The starting design is a nanobody (VHH) directed at fibronectin binding protein A from Bacillota, and the prediction does not settle on any reliable way for it to sit against this target.

Target sequence, possibly a single domain of the protein: MILVGKNNKQNDYLTNKLARNQELWFHVKDLPGSHVVIQSTEPDETSIQEAAMIAAYYSKARLSGSVPVDATLVKNVKKPNGSKPGYVIYDNQTTYFTTPDEDTVLKLREA

Starting nanobody: QVQLQESGGGLVQPGGSLRLSCAASGSISSDYPMGWYRQVPGKERELVATIDSDGVTLFADSARGRFTISRGNAKNTVYLQMNNLKPEDTAVYYCWSDKGRRPRDETWGQGTQVTVSS

The two are predicted to dock like this:
């Protein structure tokens, strides 16, 4: 199961309240975008590639041909005190490059 | 002692509607997130919808636009309104709550069967 926050309040809820420390978190590098979490402690490579592409699709880089997407464990994602909902800092990321594809995203939602 | 109790499941025709209810009692506080997961035999439980104590909702993409989730006035009851039901929505639906942050401290209901069949 791949979860996506579609606004700042949902991103905050997903990342800071719902997601578990050992789950994998995705966000487009250095641009506004959705927070994406795989609800599994042992995600396969297909799920990782799908989550990265979904994060790129729901970001300011949606129309780009190669989008850098950072992935890290939820435990490495922190909300600084006093920050706005959905704002986080993170480290220990792996960067995936992906091309957003609307048809693929829609197919994943239907499956 | 049952801490979460579901009701409202049953048999419905494709295109029909059902409303699931979940009542929380005992150590379950209205301050905790609540929601619904579902499970088809042989598959893992998957999220359908959740709502936190502030009313922020999250839905699985398969439920978005067809299902709504709400809390009752006392916030200890959660409702899942399911519209335009499809055969692929056939599953056991579990009420869920999580009173831990990390690690999770989850509580599950007994489950209620929803069957969508012509």
């Amino acid at each position: 199961m791949i979860l996506v926050g579609k606004n700042n309040k949902q991103n905050d809820y997903l990342t800071n309240k719902l997601a578990r420390n050992q789950e994998l978190w995705f966000h487009v590098k250095d641009l506004p975008g959705s927070h994406v979490v795989i609800q599994s402690t042992e995600p396969d490579e297909t799920s990782i590639q799908e989550a990265a592409m979904i994060a790129a699709y729901y970001s300011k880089a949606r129309l780009s041909g190669s989008v850098p997407v950072d992935a890290t464990l939820v435990k490495n994602v922190k909300k600084p005190n006093g920050s706005k909902p959905g704002y986080v800092i993170y480290d220990n990321q792996t960067t995936y490059f992906t091309t957003p594809d609307e048809d693929t995203v829609l197919k994943l939602r239907e499956a | 002692q049952v801490q979460l109790q579901e009701s409202g499941g049953g048999l419905v025709q494709p295109g029909g509607s059902l409303r699931l209810s979940c009542a929380a009692s005992g150590s379950i506080s209205s301050d905790y997130p609540m929601g619904w997961y579902r499970q088809v035999p042989g598959k893992e439980r998957e999220l359908v919808a959740t709502i936190d104590s502030d009313g922020v909702t999250l839905f699985a993409d398969s439920a978005r636009g067809r299902f709504t989730i709400s809390r009752g006035n006392a916030k200890n009851t959660v409702y899942l309104q399911m519209n335009n039901l499809k055969p692929e929505d056939t599953a056991v639906y579990y009420c869920w709550s999580d009173k831990g942050r990390r690690p999770r401290d989850e509580t599950w209901g007994q489950g209620t069967q929803v069957t969508v069949s012509s």

Every effect described here is computed from predicted structures, and none has been confirmed by experiment. Residues are numbered sequentially along each chain, not by an antibody scheme. All mutations are in the nanobody, and each variant is compared with the parent sequence, the best design up to that point.

## Position 50

Mutating Thr50 to Tyr in CDR2 is predicted to be deleterious. Neither the starting design nor the variant adopts a well-defined pose, so contacts cannot explain the difference.

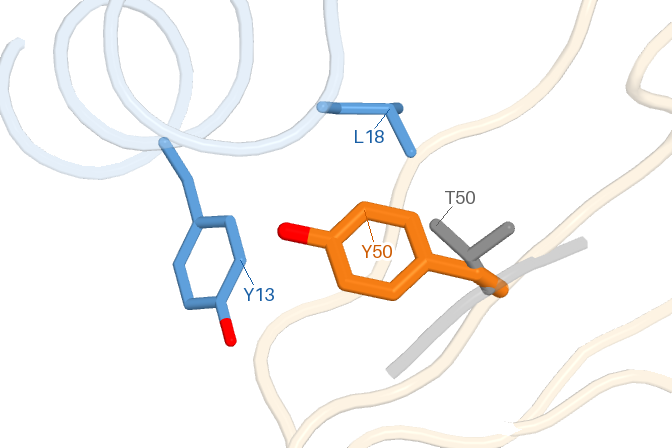
Thr50 to Tyr near target Tyr13 and Leu18, with the old side chain in gray, the new one in orange and target residues in blue. These views use one predicted model apiece and draw its polar contacts as dashes; only those that persist from model to model count as bonds in the text.

## Position 58

With Leu58 to Ile, also in CDR2, predicted affinity increases. A defined complex emerges, with Ile58 resting against the target's strand residue Leu3 and helix residues Gln10, Tyr13 and Leu18. Both side chains are hydrophobic and equal in size, so isoleucine's branch near the backbone probably suits the shape of this largely nonpolar patch. The variant becomes the parent sequence.

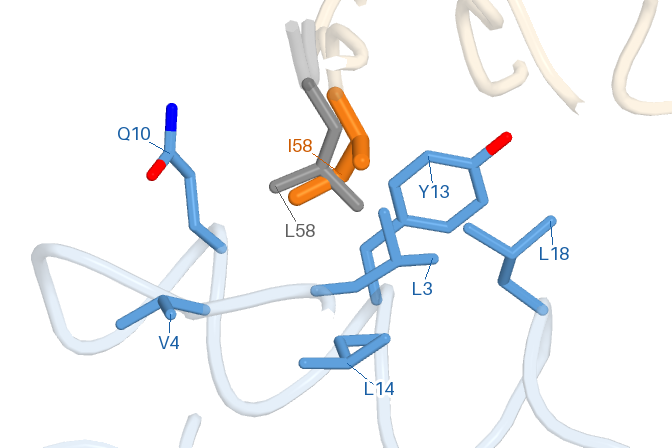
Leu58 to Ile among target Leu3, Gln10, Tyr13 and Leu18.

## Position 58 again

The Ile58 to Ser variant is expected to be a much weaker binder. The defined pose disappears, plausibly because small, polar serine cannot cover the surface that isoleucine buries around target Leu3, Tyr13 and Leu18.

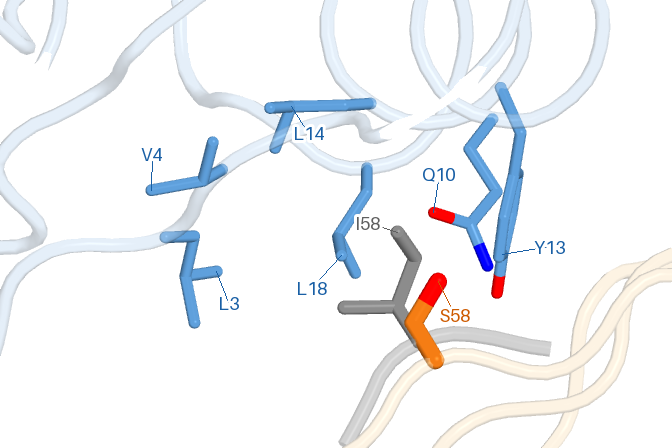
Ile58 to Ser, overlaid on the parent pose, near target Leu3, Gln10, Tyr13 and Leu18.

## Position 33

Pro33 to Ile in CDR1 is predicted to be highly advantageous. Proline meets only target Tyr13, whereas isoleucine also reaches Lys17 and Leu18, probably burying more of the helix face. Nanobody Thr50 now contacts target Leu18, and nanobody Arg104 hydrogen-bonds to the backbone of target Ala19. Nanobody Arg101 loses its hydrogen bond to the target Asn16 backbone, while nanobody Arg102 no longer lies near the like charge of target Lys78. Ile33 is carried forward.

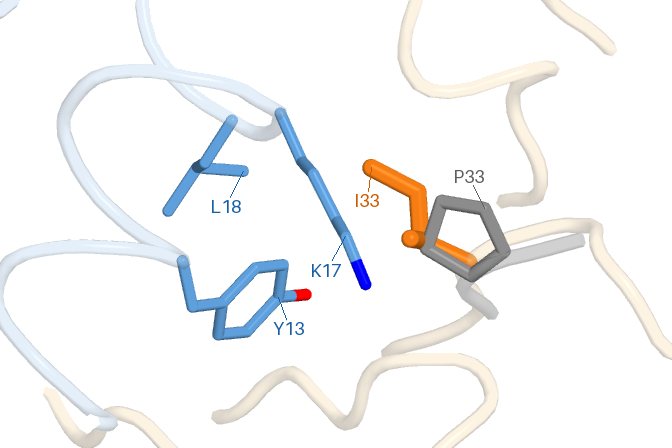
Pro33 to Ile beside target Tyr13, Lys17 and Leu18.

## Position 33 again

Predicted affinity decreases sharply with Ile33 to Arg. The nanobody no longer docks in a reliable orientation. A long, positive side chain is probably a poor match for a spot bounded by the target's nonpolar Leu18 and positive Lys17.

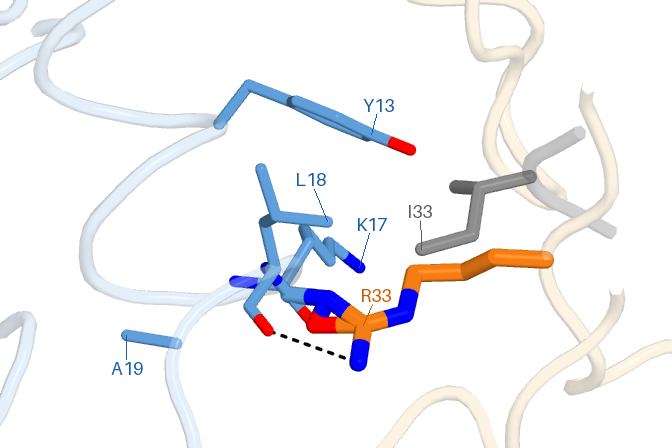
Ile33 to Arg near target Tyr13, Lys17, Leu18 and Ala19.

## Positions 33 and 102

Combining Ile33 to Pro with Arg102 to Lys in CDR3 is predicted to be strongly deleterious. Pro33 keeps target Tyr13 but gives up Lys17 and Leu18. Arg102 lies against target Asn21 and hydrogen-bonds to it, whereas lysine only grazes it. Nanobody Asp54 also loses a salt bridge with target Lys17, and the contacts of nanobody Ile58 shift. Undoing the earlier gain at position 33 could explain much of the loss, leaving the lysine's effect uncertain.

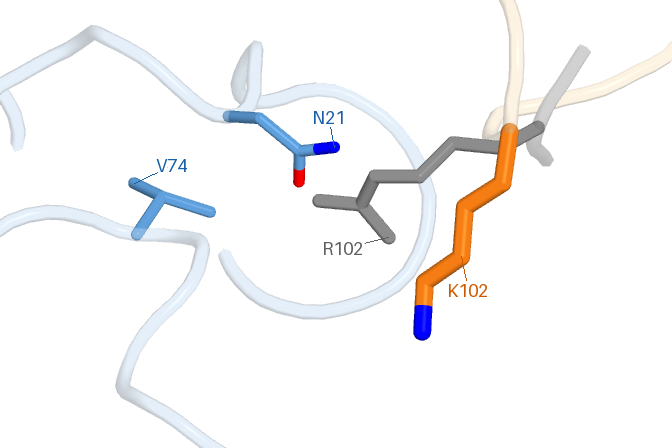
Arg102 to Lys beside target Asn21 and Val74.

## Position 33, another substitution

The variant carrying Ile33 to Thr is expected to be a far weaker binder. Like proline, threonine contacts target Tyr13 but not Lys17 or Leu18, and nanobody Thr50 loses touch with Leu18 too. Threonine shares isoleucine's branching, which suggests that nonpolar reach is what this position needs.

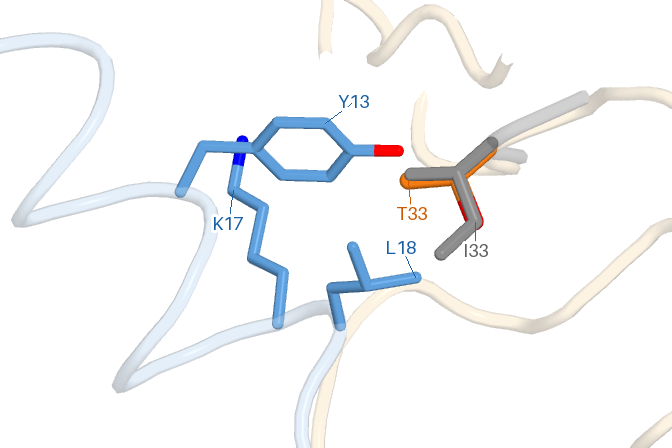
Ile33 to Thr beside target Tyr13, Lys17 and Leu18.

## Positions 56 and 102

Val56 to Ser in CDR2, together with Arg102 to Leu, is predicted to be very damaging. In the parent sequence, Val56 lies against target Lys9, Gln10 and Tyr13, and Arg102 hydrogen-bonds to target Asn21. The variant has no settled pose. Serine offers less surface and leucine cannot form that hydrogen bond, so either mutation could be responsible.

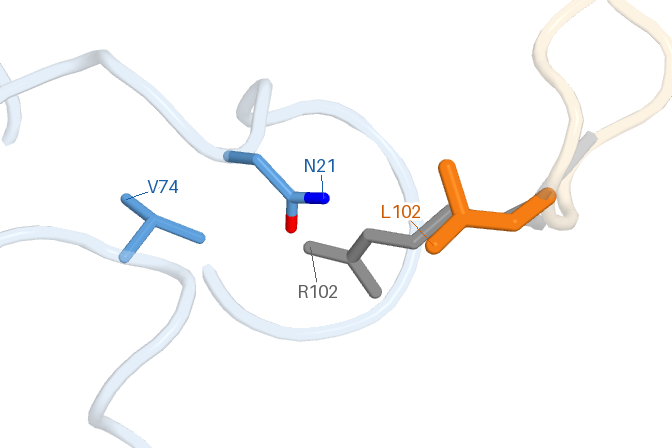
Arg102 to Leu, overlaid on the parent pose, near target Asn21 and Val74.

## Positions 52 and 56

When Asp52 to Tyr in CDR2 is paired with Val56 to Asp, predicted affinity decreases steeply. The parent's Asp52 touches target Tyr13 and forms a salt bridge with Lys17, but the variant's placement is unresolved. A bulky ring at 52 and a charge in place of valine at 56 may each disturb the fit against the helix.

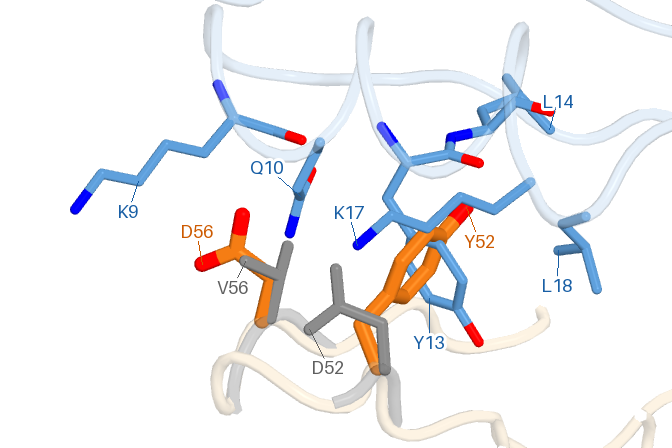
Asp52 to Tyr and Val56 to Asp, overlaid on the parent pose, near target Lys9, Gln10, Tyr13 and Lys17.

## Position 56

On its own, Val56 to Lys is predicted to be severely deleterious. No dependable pose remains. Compact valine sits against target Lys9, Gln10 and Tyr13, where lysine may be too long and may be repelled by Lys9.

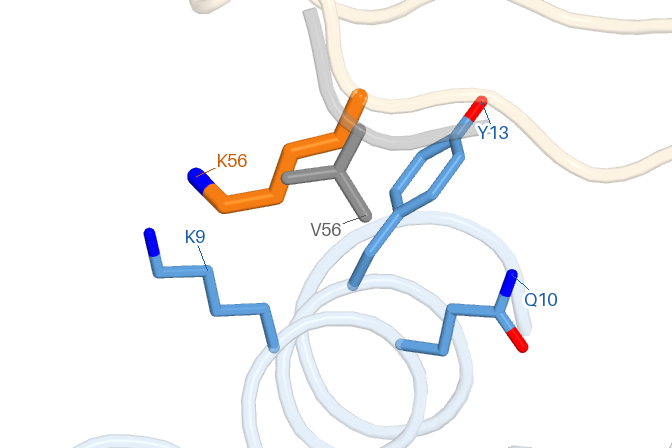
Val56 to Lys near target Lys9, Gln10 and Tyr13.

## Positions 58 and 106

A variant with Ile58 to Tyr and, in CDR3, Glu106 to Asp is expected to be a much weaker binder. In the parent sequence, Ile58 nestles against target Tyr13, Leu14 and Leu18, and Glu106 forms a salt bridge with target Arg20. The variant lacks a defined pose. Tyrosine may crowd the nonpolar patch and the shorter aspartate may fall short of Arg20, but the effects cannot be separated.

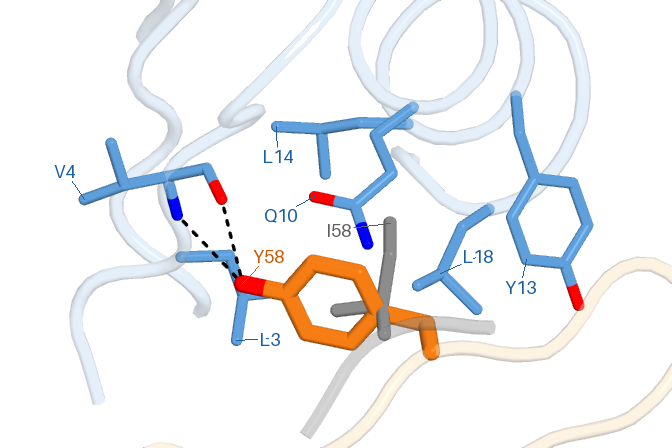
Ile58 to Tyr among target Leu3, Gln10, Tyr13, Leu14 and Leu18.

## Position 52

Asp52 to Leu is predicted to be highly damaging. The complex becomes ill-defined. Leucine cannot replace the salt bridge with target Lys17, and it puts a larger, nonpolar group next to that charge and target Tyr13. Either change could contribute.

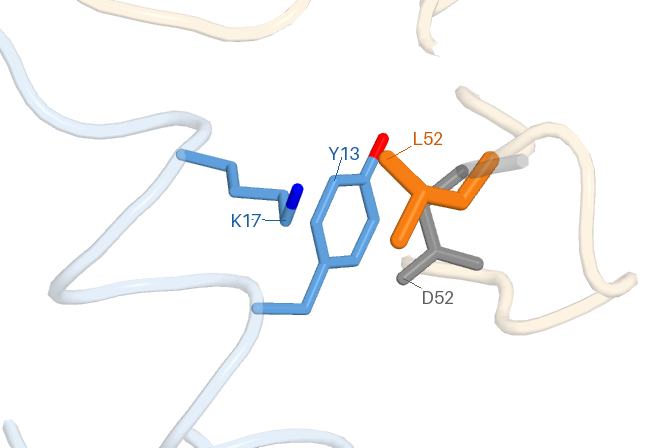
Asp52 to Leu beside target Tyr13 and Lys17.

## Positions 56 and 103

Val56 to Thr, combined with Pro103 to Gly in CDR3, is predicted to be beneficial. Threonine, close to valine in shape, keeps the contacts with target Lys9, Gln10 and Tyr13. Pro103 has no consistent target contact, while glycine brushes Lys17 and Arg20 and may let the loop relax.

Nanobody Leu47 and Asp52 gain packing against target Leu18 and Lys17, respectively. Nanobody Arg102 gains a hydrogen bond to the target Thr15 backbone but loses its packing against Asn21, and nanobody Asp54 and Arg104 lose polar links to target Lys17. Neither mutation can be credited alone, and both enter the parent sequence.

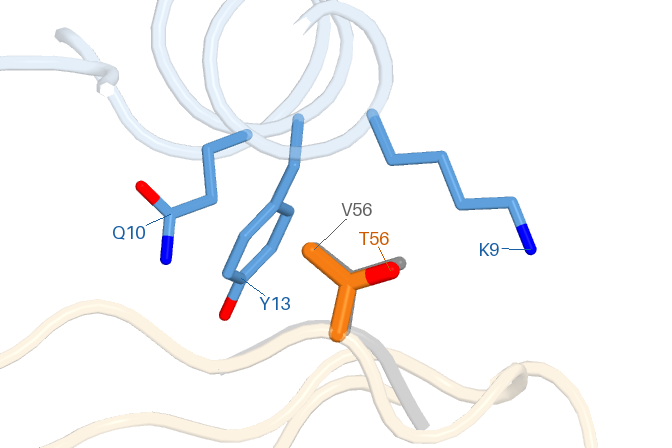
Val56 to Thr against target Lys9, Gln10 and Tyr13.

## Positions 52 and 106

Predicted affinity decreases when Asp52 to Gln accompanies Glu106 to Gly. Gln52 still touches target Tyr13 but replaces the salt bridge to Lys17 with a hydrogen bond, while Gly106 gives up the salt bridge to target Arg20. The backbone of nanobody Ile51 gains a hydrogen bond to target Tyr13, and nanobody Leu47 leaves target Leu18. The lost charge pairing is a plausible cause, though each mutation's share is unknown.

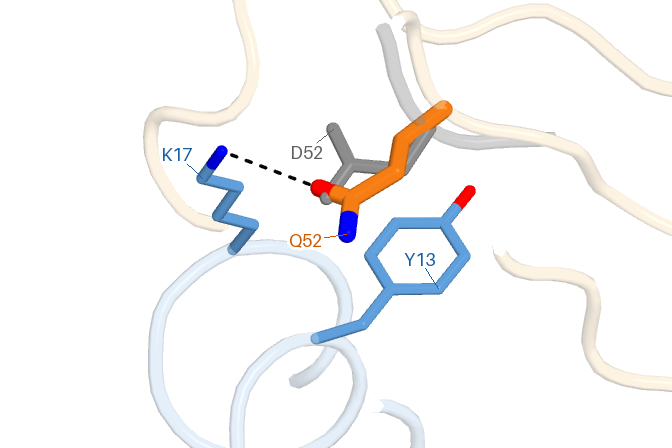
Asp52 to Gln beside target Tyr13 and Lys17.

## Position 98

The CDR3 mutation Asp98 to Glu is predicted to be deleterious. Aspartate only skims target Lys17, whereas the longer glutamate forms a salt bridge with target Arg20. The contacts do not explain the result, and an added salt bridge is evidently no guarantee of a predicted gain.

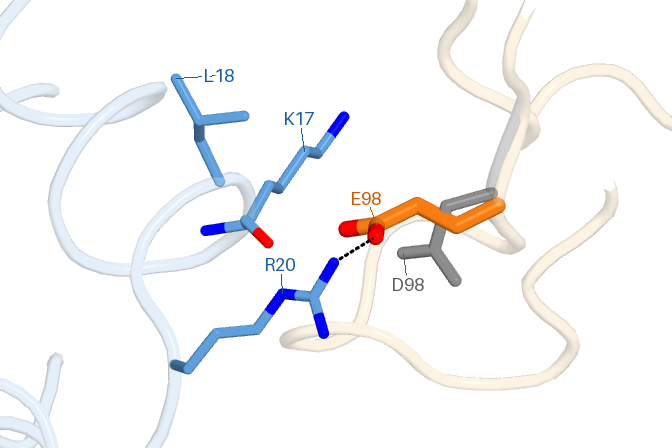
Asp98 to Glu near target Lys17, Leu18 and Arg20.

## Position 53

With Ser53 to Lys in CDR2, the nanobody is expected to be a weaker binder. Serine makes only glancing contact with target Lys17, while lysine brings a like charge close to it. Nanobody Asp52 loses both its packing and its salt bridge with Lys17, suggesting that repulsion disrupts this part of the interface.

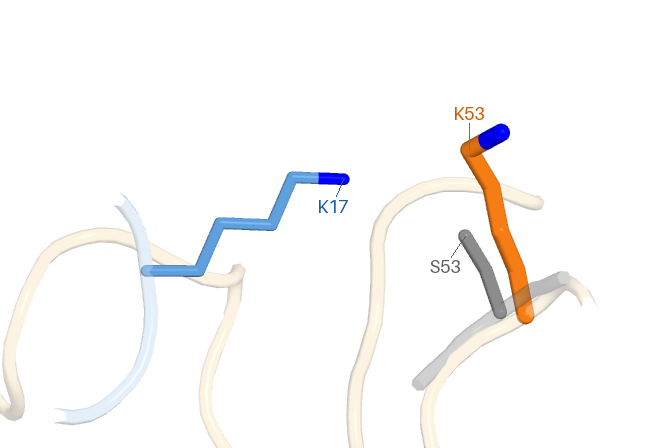
Ser53 to Lys beside target Lys17.

## Positions 56 and 100

Thr56 to Trp, made alongside Gly100 to Ile in CDR3, is predicted to be very damaging. The parent's Thr56 fits against target Lys9, Gln10 and Tyr13, and its Gly100 lightly touches target Asn16 and Lys17. The variant finds no reliable pose. Both mutations add considerable bulk near the helix, so crowding at either site is possible.

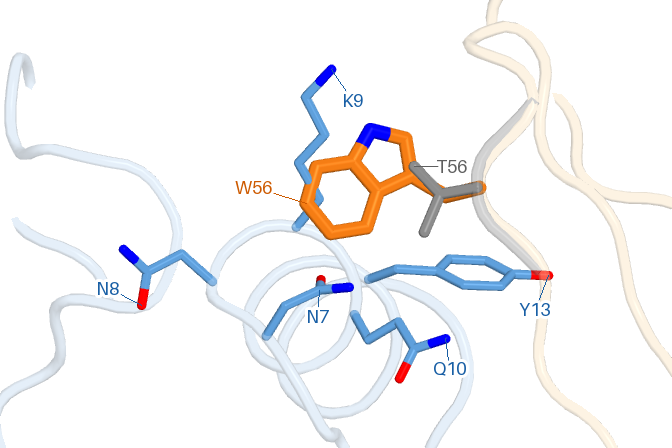
Thr56 to Trp, overlaid on the parent pose, near target Lys9, Gln10 and Tyr13.

## Position 56 again

Thr56 to Gln causes a large decrease in predicted affinity. Glutamine keeps target Lys9 and Tyr13 but loses Gln10, and nanobody Asp52 no longer lies snugly against target Lys17. Since threonine and glutamine are both polar and uncharged, a short, branched shape appears to matter here.

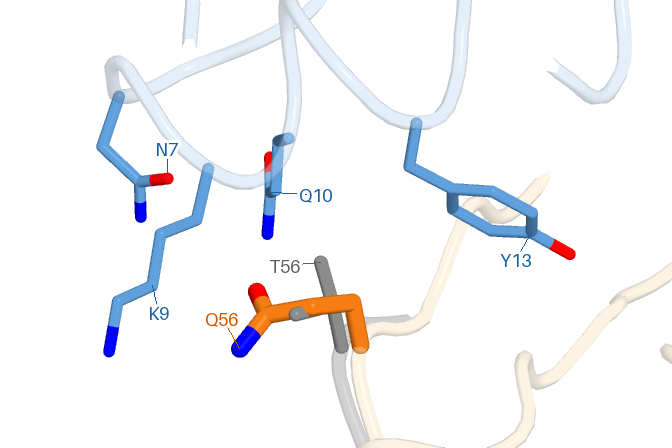
Thr56 to Gln near target Asn7, Lys9, Gln10 and Tyr13.

## Positions 52 and 59

Asp52 to Ser with Phe59 to Tyr, both in CDR2, is predicted to be roughly neutral. Ser52 retains target Tyr13 but loses Lys17, including the salt bridge. Phe59 just reaches target Leu3, while tyrosine makes no lasting contact. Nanobody Leu47 and Ile58 also lose target Leu18. The contacts do not explain why these losses cost so little, but the result suggests that a small polar residue can stand in at 52, at least alongside Tyr59. The parent sequence is retained.

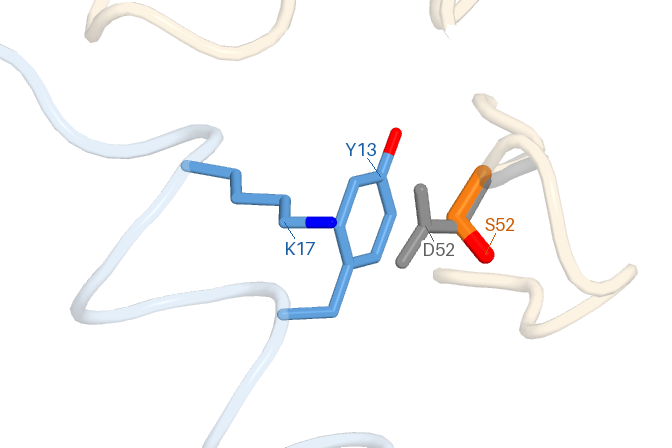
Asp52 to Ser beside target Tyr13 and Lys17.

## Final design and what the predictions favor

The best design carries Pro33 to Ile, Val56 to Thr, Leu58 to Ile and Pro103 to Gly. It is expected to be a much stronger binder than the starting design, and its interface is predicted with confidence.

Final nanobody: QVQLQESGGGLVQPGGSLRLSCAASGSISSDYIMGWYRQVPGKERELVATIDSDGTTIFADSARGRFTISRGNAKNTVYLQMNNLKPEDTAVYYCWSDKGRRGRDETWGQGTQVTVSS

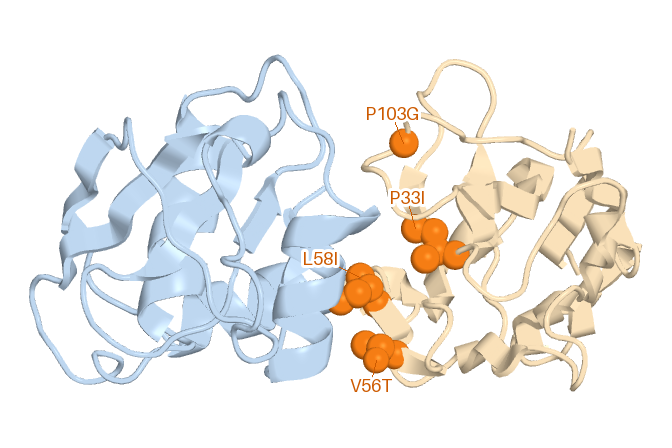
The final complex, with the target in pale blue, the nanobody in pale orange and side chains that differ from the start as orange spheres.

The predictions favor a binder that closely covers the target helix from Lys9 to Leu18, especially Tyr13, and the adjoining Leu3. Isoleucine at nanobody positions 33 and 58 supplies nonpolar surface of suitable shape, supported by nanobody Leu47, Thr50 and Trp96. Position 56 favors a short, branched residue, threonine or valine. Position 52 favors a small polar one, with aspartate able to pair with target Lys17, although that salt bridge appears dispensable. In CDR3, Arg102 hydrogen-bonds to target Asn21 and nearby backbone, and Glu106 pairs with target Arg20. Both are reasonable to keep, as is Gly103, though none is tested alone.

The predictions disfavor small or polar replacements for either isoleucine, long side chains at 56, leucine at 52, glutamate at 98, and new positive charges at 33, 53 or 56, close to the target's lysines.